User: How can a nanobody cover a mostly helical surface where greasy side chains lie among both acids and lysines? The target is the pentacotripeptide-repeat region of a PRORP domain-containing protein from Lactuca.

Target: MNSTGRMLPQIQHTNKTTYTYNTMIKTHLSNSNTNPQMALELYVKMKRNGINCDNYTYPFVLKACKMICGLWEGRQVHGEVMKAGFFDSDVFVRNGLIGMYFKCQQMSCSRILFDGFHGKDLVSWNLMLGGYAECRNMVEAQKLFDEMPERDVVSWSIMIDGN

Starting nanobody: QVQLVESGGGLVQAGGSLRLSCAASGFTFSIRAMGWYRQAPGKEREFVAAISVSSGKTYYADSVKGRFTISRDNAKNTVYLQMNSLKPEDTAVYYCAVVIKDSSGGGEYHAYWGQGTQVTVSS

In silico complex, binder last:
Amino acid sequence: MNSTGRMLPQIQHTNKTTYTYNTMIKTHLSNSNTNPQMALELYVKMKRNGINCDNYTYPFVLKACKMICGLWEGRQVHGEVMKAGFFDSDVFVRNGLIGMYFKCQQMSCSRILFDGFHGKDLVSWNLMLGGYAECRNMVEAQKLFDEMPERDVVSWSIMIDGN
Amino acid sequence: QVQLVESGGGLVQAGGSLRLSCAASGFTFSIRAMGWYRQAPGKEREFVAAISVSSGKTYYADSVKGRFTISRDNAKNTVYLQMNSLKPEDTAVYYCAVVIKDSSGGGEYHAYWGQGTQVTVSS
């Protein structure tokens, strides 16, 4: 809406416009004075204005959801990601969803997502491992650790820190 | 800035001993674990030993159990690896690793690596 009350022209979606919103969202999440509520408001504004979200948008928005434990907001992002095809095509989006669900105390949802795709990377495994450790479920953490095809310093440190 | 400085590597005869040290500085986040990895020529980097900062519990790869001892100076962010009964198979670049948990965002784990120190065990 401009000052005359007439509807502004529909913004044509470009990579540059999406980039601008992604940058604003990132800025609200990347410093010591974070504002995850503002990051979520920007995401809503993106959708309302018809601006395309991309594989850089969703991980930042999911980070904001994690920070406020916003399960409802996270489920809306999950639906959008599935509809847009980014769950199947982007490991950062998948990992973002897994992380959001365990931070919102939905560990069973995180497990279902984790089990539901092939080509897990080491970050995927470490997210689940860390989720179990944060929930103090070291029995499940140990089972997962034993199943991992590869372990790095983060994997070992999560197990070590978990007790 | 975070810095990790390894020292104590070198050439040693089989059956000998070396003590590696790694001094960590510049951390503003909580250190959760400190440890050692190694990489032999043509092989992937592998876990050697780690110590929990909070509990002091130690963990070792099966290949080094009983021969290597990890320890930490609580007053200094310094970790040590005492390597006894060294074998030619222990020849590798040894890397110090420090893992922190970043409290400013989503509470994620981050690993920092030293530049490595060469250990060569001759037969």
């Amino acid at each position: 809406m401009n000052s005359t009350g007439r509807m502004l022209p529909q913004i044509q979606h470009t990579n540059k416009t999406t980039y601008t919103y992604n940058t604003m969202i990132k800025t609200h999440l990347s410093n010591s004075n974070t504002n995850p509520q503002m990051a979520l408001e920007l995401y809503v504004k993106m959708k309302r204005n018809g601006i395309n979200c991309d594989n850089y948008t969703y991980p930042f928005v999911l980070k904001a959801c994690k920070m406020i434990c916003g399960l409802w907001e996270g489920r809306q992002v999950h639906g959008e990601v599935m509809k847009a095809g980014f769950f199947d095509s982007d490991v950062f989006v998948r990992n973002g969803l897994i992380g959001m669900y365990f931070k919102c105390q939905q560990m069973s949802c995180s497990r279902i997502l984790f089990d539901g795709f092939h080509g897990k990377d080491l970050v995927s495994w470490n997210l689940m491992l860390g989720g179990y450790a944060e929930c103090r479920n070291m029995v499940e953490a140990q089972k997962l650790f034993d199943e991992m095809p590869e372990r790095d310093v983060v994997s070992w440190s999560i197990m070590i820190d978990g007790n | 800035q975070v810095q990790l400085v390894e020292s104590g590597g070198g050439l040693v005869q089989a059956g000998g001993s070396l003590r590696l040290s790694c001094a960590a500085s510049g951390f503003t986040f909580s250190i959760r674990a400190m440890g050692w990895y190694r990489q032999a020529p043509g092989k992937e980097r592998e876990f050697v030993a780690a110590i929990s900062v909070s509990s002091g519990k130690t963990y070792y790869a099966d290949s080094v159990k009983g021969r290597f001892t990890i320890s930490r100076d609580n007053a200094k962010n310094t970790v040590y690896l005492q390597m006894n009964s060294l074998k030619p198979e222990d020849t590798a670049v040894y890397y110090c690793a420090v893992v922190i948990k970043d409290s400013s965002g989503g509470g994620e784990y981050h690993a920092y690596w030293g530049q490595g120190t060469q250990v060569t065990v001759s037969s």

Reply: It must bury nonpolar groups while leaving each charge a partner or access to water. All structures and binding effects here are computed, not measured.

Initially, binder framework residues Y37 and W113 rest against target V153, and F47 against target W156. Binder R32, K101 and E108 form salt bridges with target D161, E134 and K66, respectively.

User: What does E108D/H110Y do in CDR3?

Reply: It ranks better and becomes the template, the design that further changes build on. The shorter acid keeps the bridge to target K66, while tyrosine grazes target V154 where histidine had no stable contact. Either change could be responsible.

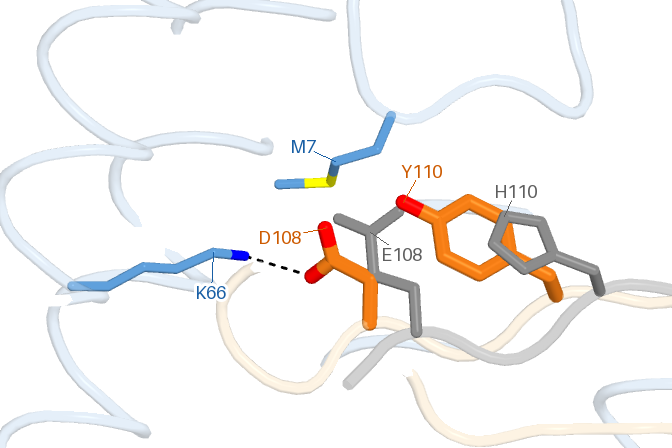
E108D/H110Y, with old side chains gray, new ones orange, and target M7 and K66 blue. Only one of the repeated predictions is pictured each time, with dashes for its possible hydrogen bonds; only those that persist from model to model count as bonds in the text.

User: And R32K in CDR1?

Reply: Predicted binding is weaker, so the template stays. Arginine lies against target D161 and pairs with its charge, whereas lysine hardly reaches it. Losing that bridge probably outweighs a new contact between binder W113 and target S3.

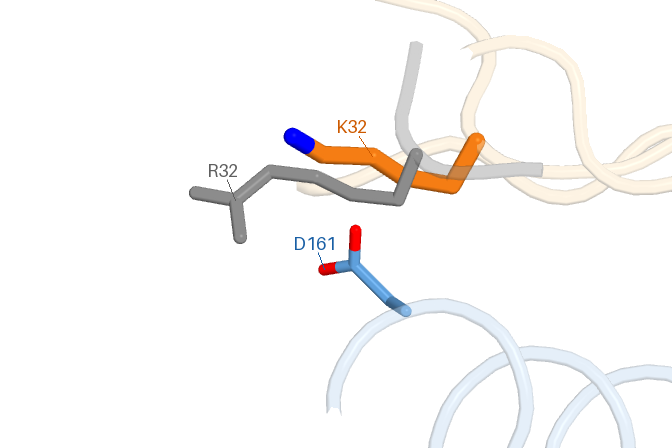
R32K beside target D161.

User: What about I51L/Y59V in CDR2?

Reply: It ranks about the same and is not kept. Either residue at 51 only brushes target I160. Valine at 59 preserves tyrosine's contact with I160 and adds target W156, while binder Y109 gains target V154, all without evident benefit.

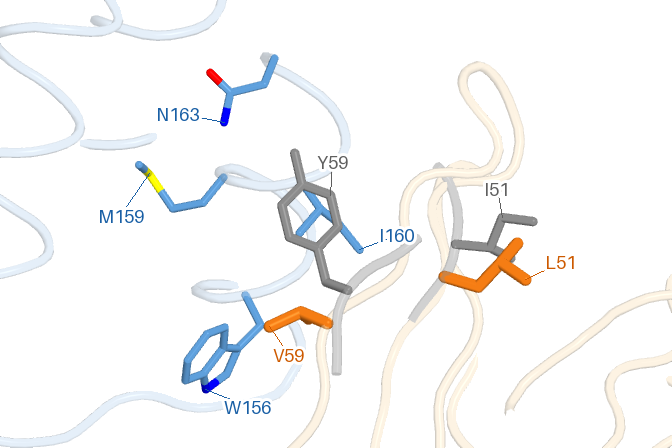
I51L/Y59V with target W156, M159, I160 and N163.

User: How does S52I/Y109F fare?

Reply: It scores far below the template. There, CDR2's S52 lightly touches target I160 and CDR3's Y109 leans on target I158. The variant cannot be placed reliably, so contacts cannot tell us whether added bulk at 52 or the missing hydroxyl at 109 matters more.

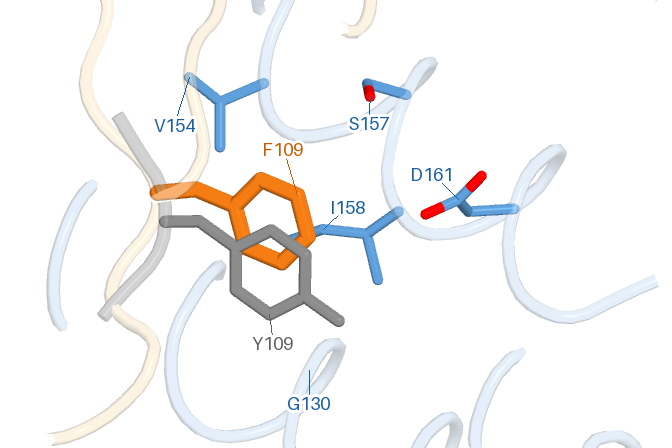
Y109F with target G130, V154, S157, I158 and D161.

User: And V99L in CDR3?

Reply: This design ranks far lower. Valine fits against target V153 and S157, while leucine yields no dependable binding geometry. Its longer, differently branched side chain may crowd a snug spot.

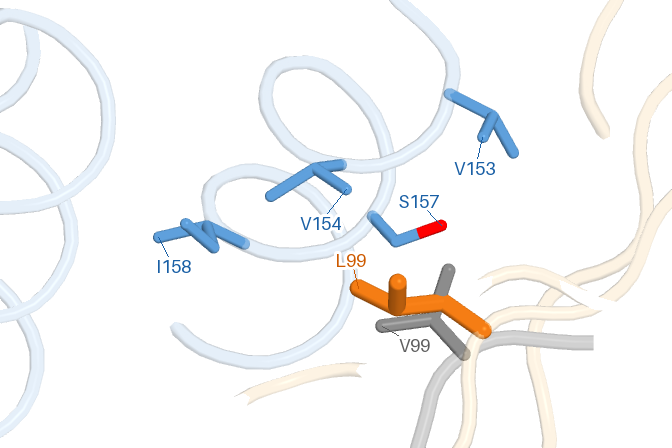
V99L with target V153, V154, S157 and I158.

User: What happens with S52Y/S104E?

Reply: It ranks worse. The template's serines make glancing contacts, S52 with target I160 and CDR3's S104 with target T34 and M67. With a ring and a charge added together, the placement becomes uncertain and the cause is unresolved.

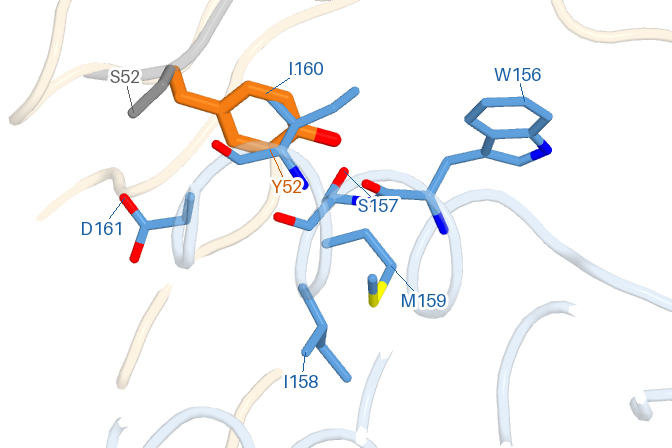
S52Y laid onto the earlier pose, with target W156, S157, I158, M159, I160 and D161.

User: And S52L/S54G, both in CDR2?

Reply: It is far inferior by the score, with no trustworthy pose. Binder S54 has no persistent contact to lose, though glycine could loosen the loop. Alternatively, leucine may not fit where serine skims target I160.

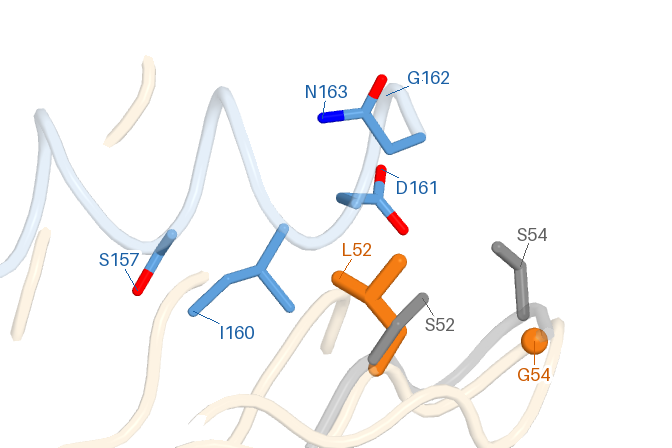
S52L/S54G laid onto the earlier pose, with target S157, I160, D161, G162 and N163.

User: What does S52L do alone?

Reply: It ranks far worse, again without a reliable placement, so leucine is enough to do the damage. Every larger residue tried here accompanies a decline, suggesting that serine suits a tight space near target I160 or supports the loop's shape. The template still carries only E108D/H110Y.

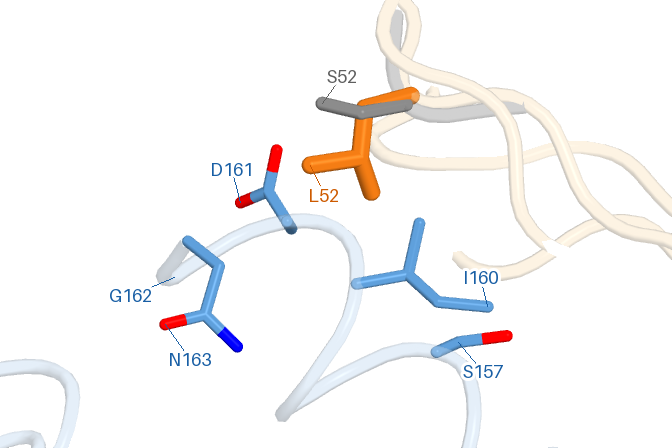
S52L laid onto the earlier pose, with target S157, I160, D161, G162 and N163.

User: How about V53G next door?

Reply: It ranks higher and becomes the template. Neither residue holds a target contact, but the interface shifts. Binder A33 moves from target S157 to I160, and its backbone hydrogen-bonds to target D161. Binder Y109 gains target V154, while binder R32 loses its bridge to D161 and binder A97 leaves target V153. Glycine's flexibility may let the loops settle differently.

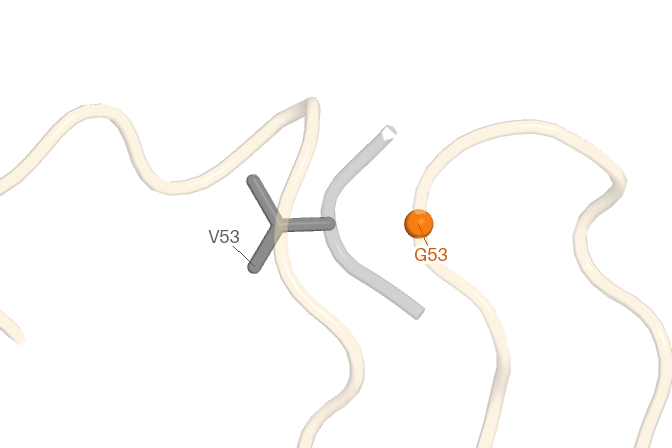
V53G, with no target residue close enough to draw.

User: And K101R in CDR3?

Reply: Predicted binding is essentially unchanged, so lysine stays. Both bridge to target E134. Arginine adds packing there, but its positive charge also remains near target K103.

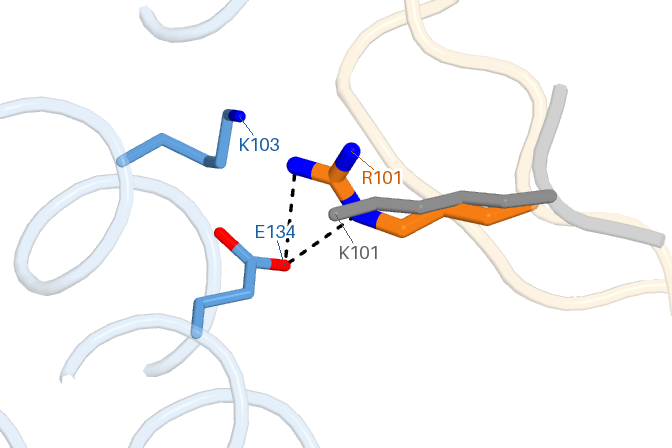
K101R with target K103 and E134.

User: What does Y59I do?

Reply: It scores level with the template and is set aside. Isoleucine retains target I160 and adds target W156, while binder A33 loses I160. The gain and loss may cancel.

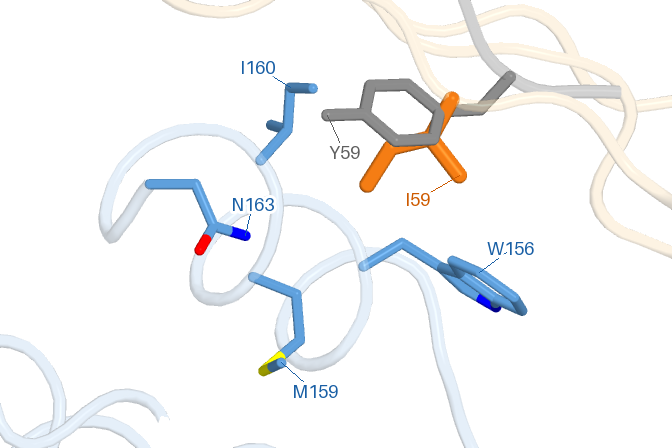
Y59I with target W156, M159, I160 and N163.

User: And I51L by itself?

Reply: The ranking hardly moves, and isoleucine stays. Both isomers make only marginal contact with target I160, which may explain why their branching matters little.

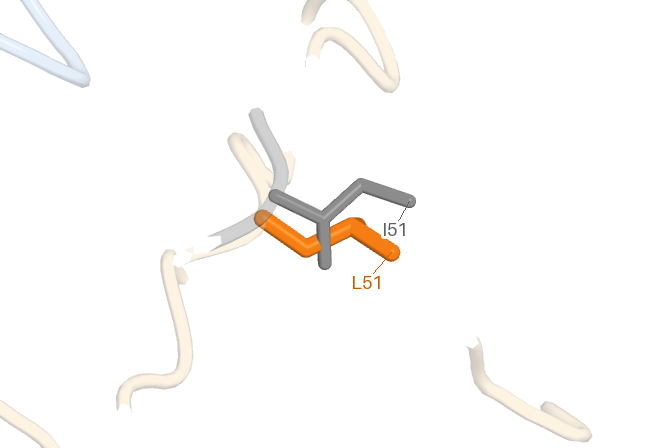
I51L, with no target residue near enough to show.

User: What about G105K/Y109R in CDR3?

Reply: Predicted binding is stronger, making this the template. Arginine keeps tyrosine's contacts with target V154 and I158 and adds a salt bridge to target E134. Lysine grazes target N31, K63 and M67, where glycine brushed only M67. The bridge is a plausible cause, but neither change is tested alone.

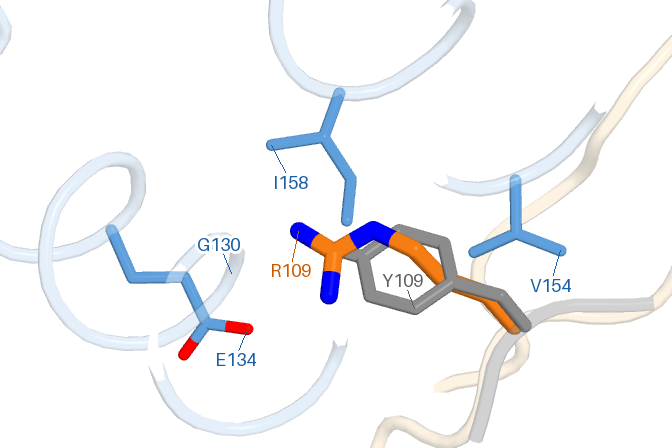
Y109R with target G130, E134, V154 and I158.

User: How does R32K fare on this template?

Reply: It scores above the template and is kept. Here arginine scarcely meets target D161, while lysine forms a salt bridge, reversing their earlier roles. The rearrangement that came with V53G probably altered which side chain fits.

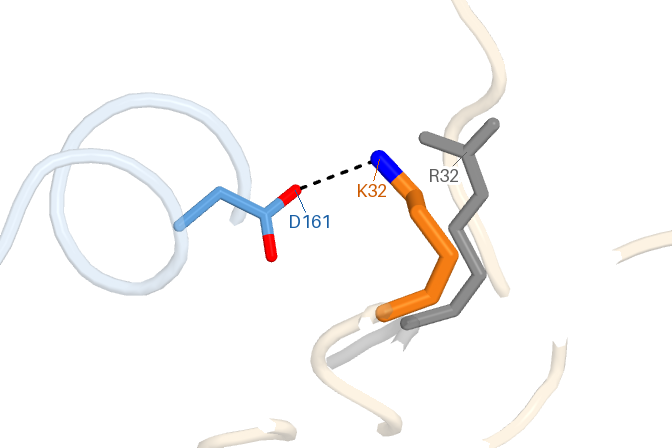
R32K beside target D161.

User: And S104T?

Reply: It ranks about equally, so serine stays. Both side chains skim target T34 and M67. Binder R45 gains contact with target M1, and binder K105 with T34, to no clear advantage.

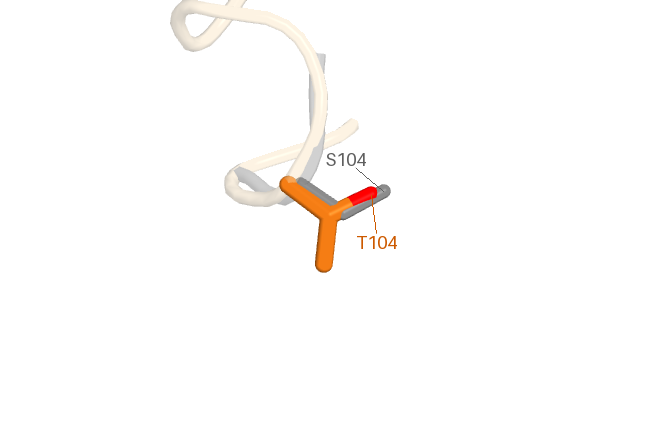
S104T, with no target residue close enough to draw.

User: What happens with S52L/Y59A in CDR2?

Reply: Predicted binding is far weaker, so the template stays. In the template, S52 grazes target I160 and Y59 rests against it, but the variant has no reliable placement to compare. Leucine at 52, already damaging alone on an earlier template, may account for the drop. Trimming tyrosine to alanine could also uncover I160, though that change is not tested separately.

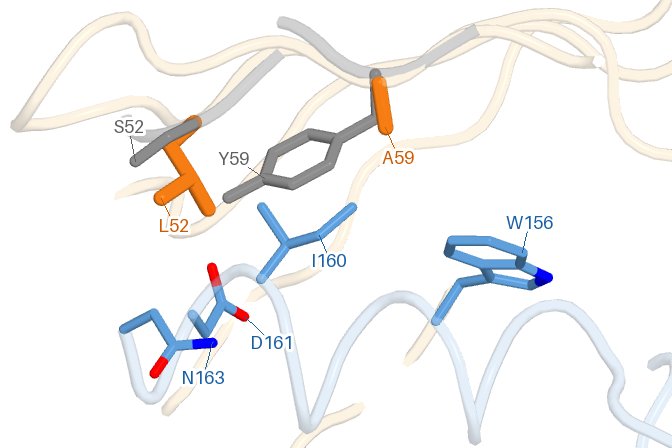
S52L/Y59A laid onto the earlier pose, with target W156, I160, D161 and N163.

User: Which design is best overall?

Reply: The one carrying R32K/V53G/G105K/E108D/Y109R/H110Y, which ranks far better than the start and has a confidently predicted interface.

Its sequence: QVQLVESGGGLVQAGGSLRLSCAASGFTFSIKAMGWYRQAPGKEREFVAAISGSSGKTYYADSVKGRFTISRDNAKNTVYLQMNSLKPEDTAVYYCAVVIKDSSKGGDRYAYWGQGTQVTVSS

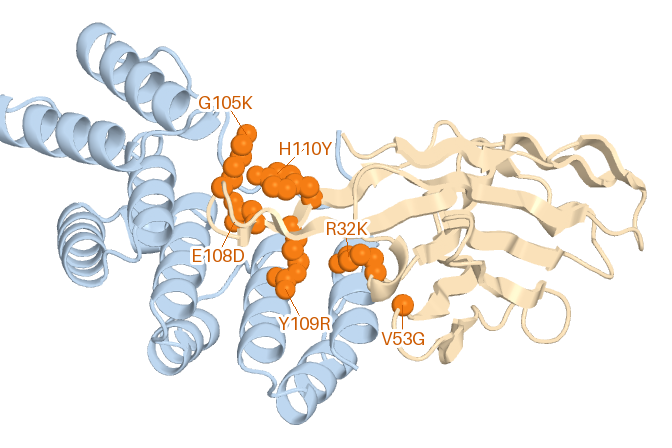
The final complex, with the target pale blue, the binder pale orange and side chains that differ from the start as orange spheres.

User: What does this target want from a binder?

Reply: The predictions favor a closely fitted nonpolar core. Binder aromatics Y37 and W113 cover target V153, and F47 covers target W156. Compact V99 meets target V153, V154 and S157. Binder A33 and Y59 cover target I160, with branched hydrophobic residues also tolerated at 59.

Around that core, they favor complementary charges: binder K32 for target D161, binder D108 for target K63 and K66, and binder K101 and R109 for target E134, with R109 also lying along target V154 and I158. In CDR2, they favor serine at 52 and glycine at 53.

They argue against bulk at binder position 52 and leucine at 99. Extra contacts alone need not strengthen predicted binding, and the choice between lysine and arginine at 32 appears to depend on how the surrounding loops sit.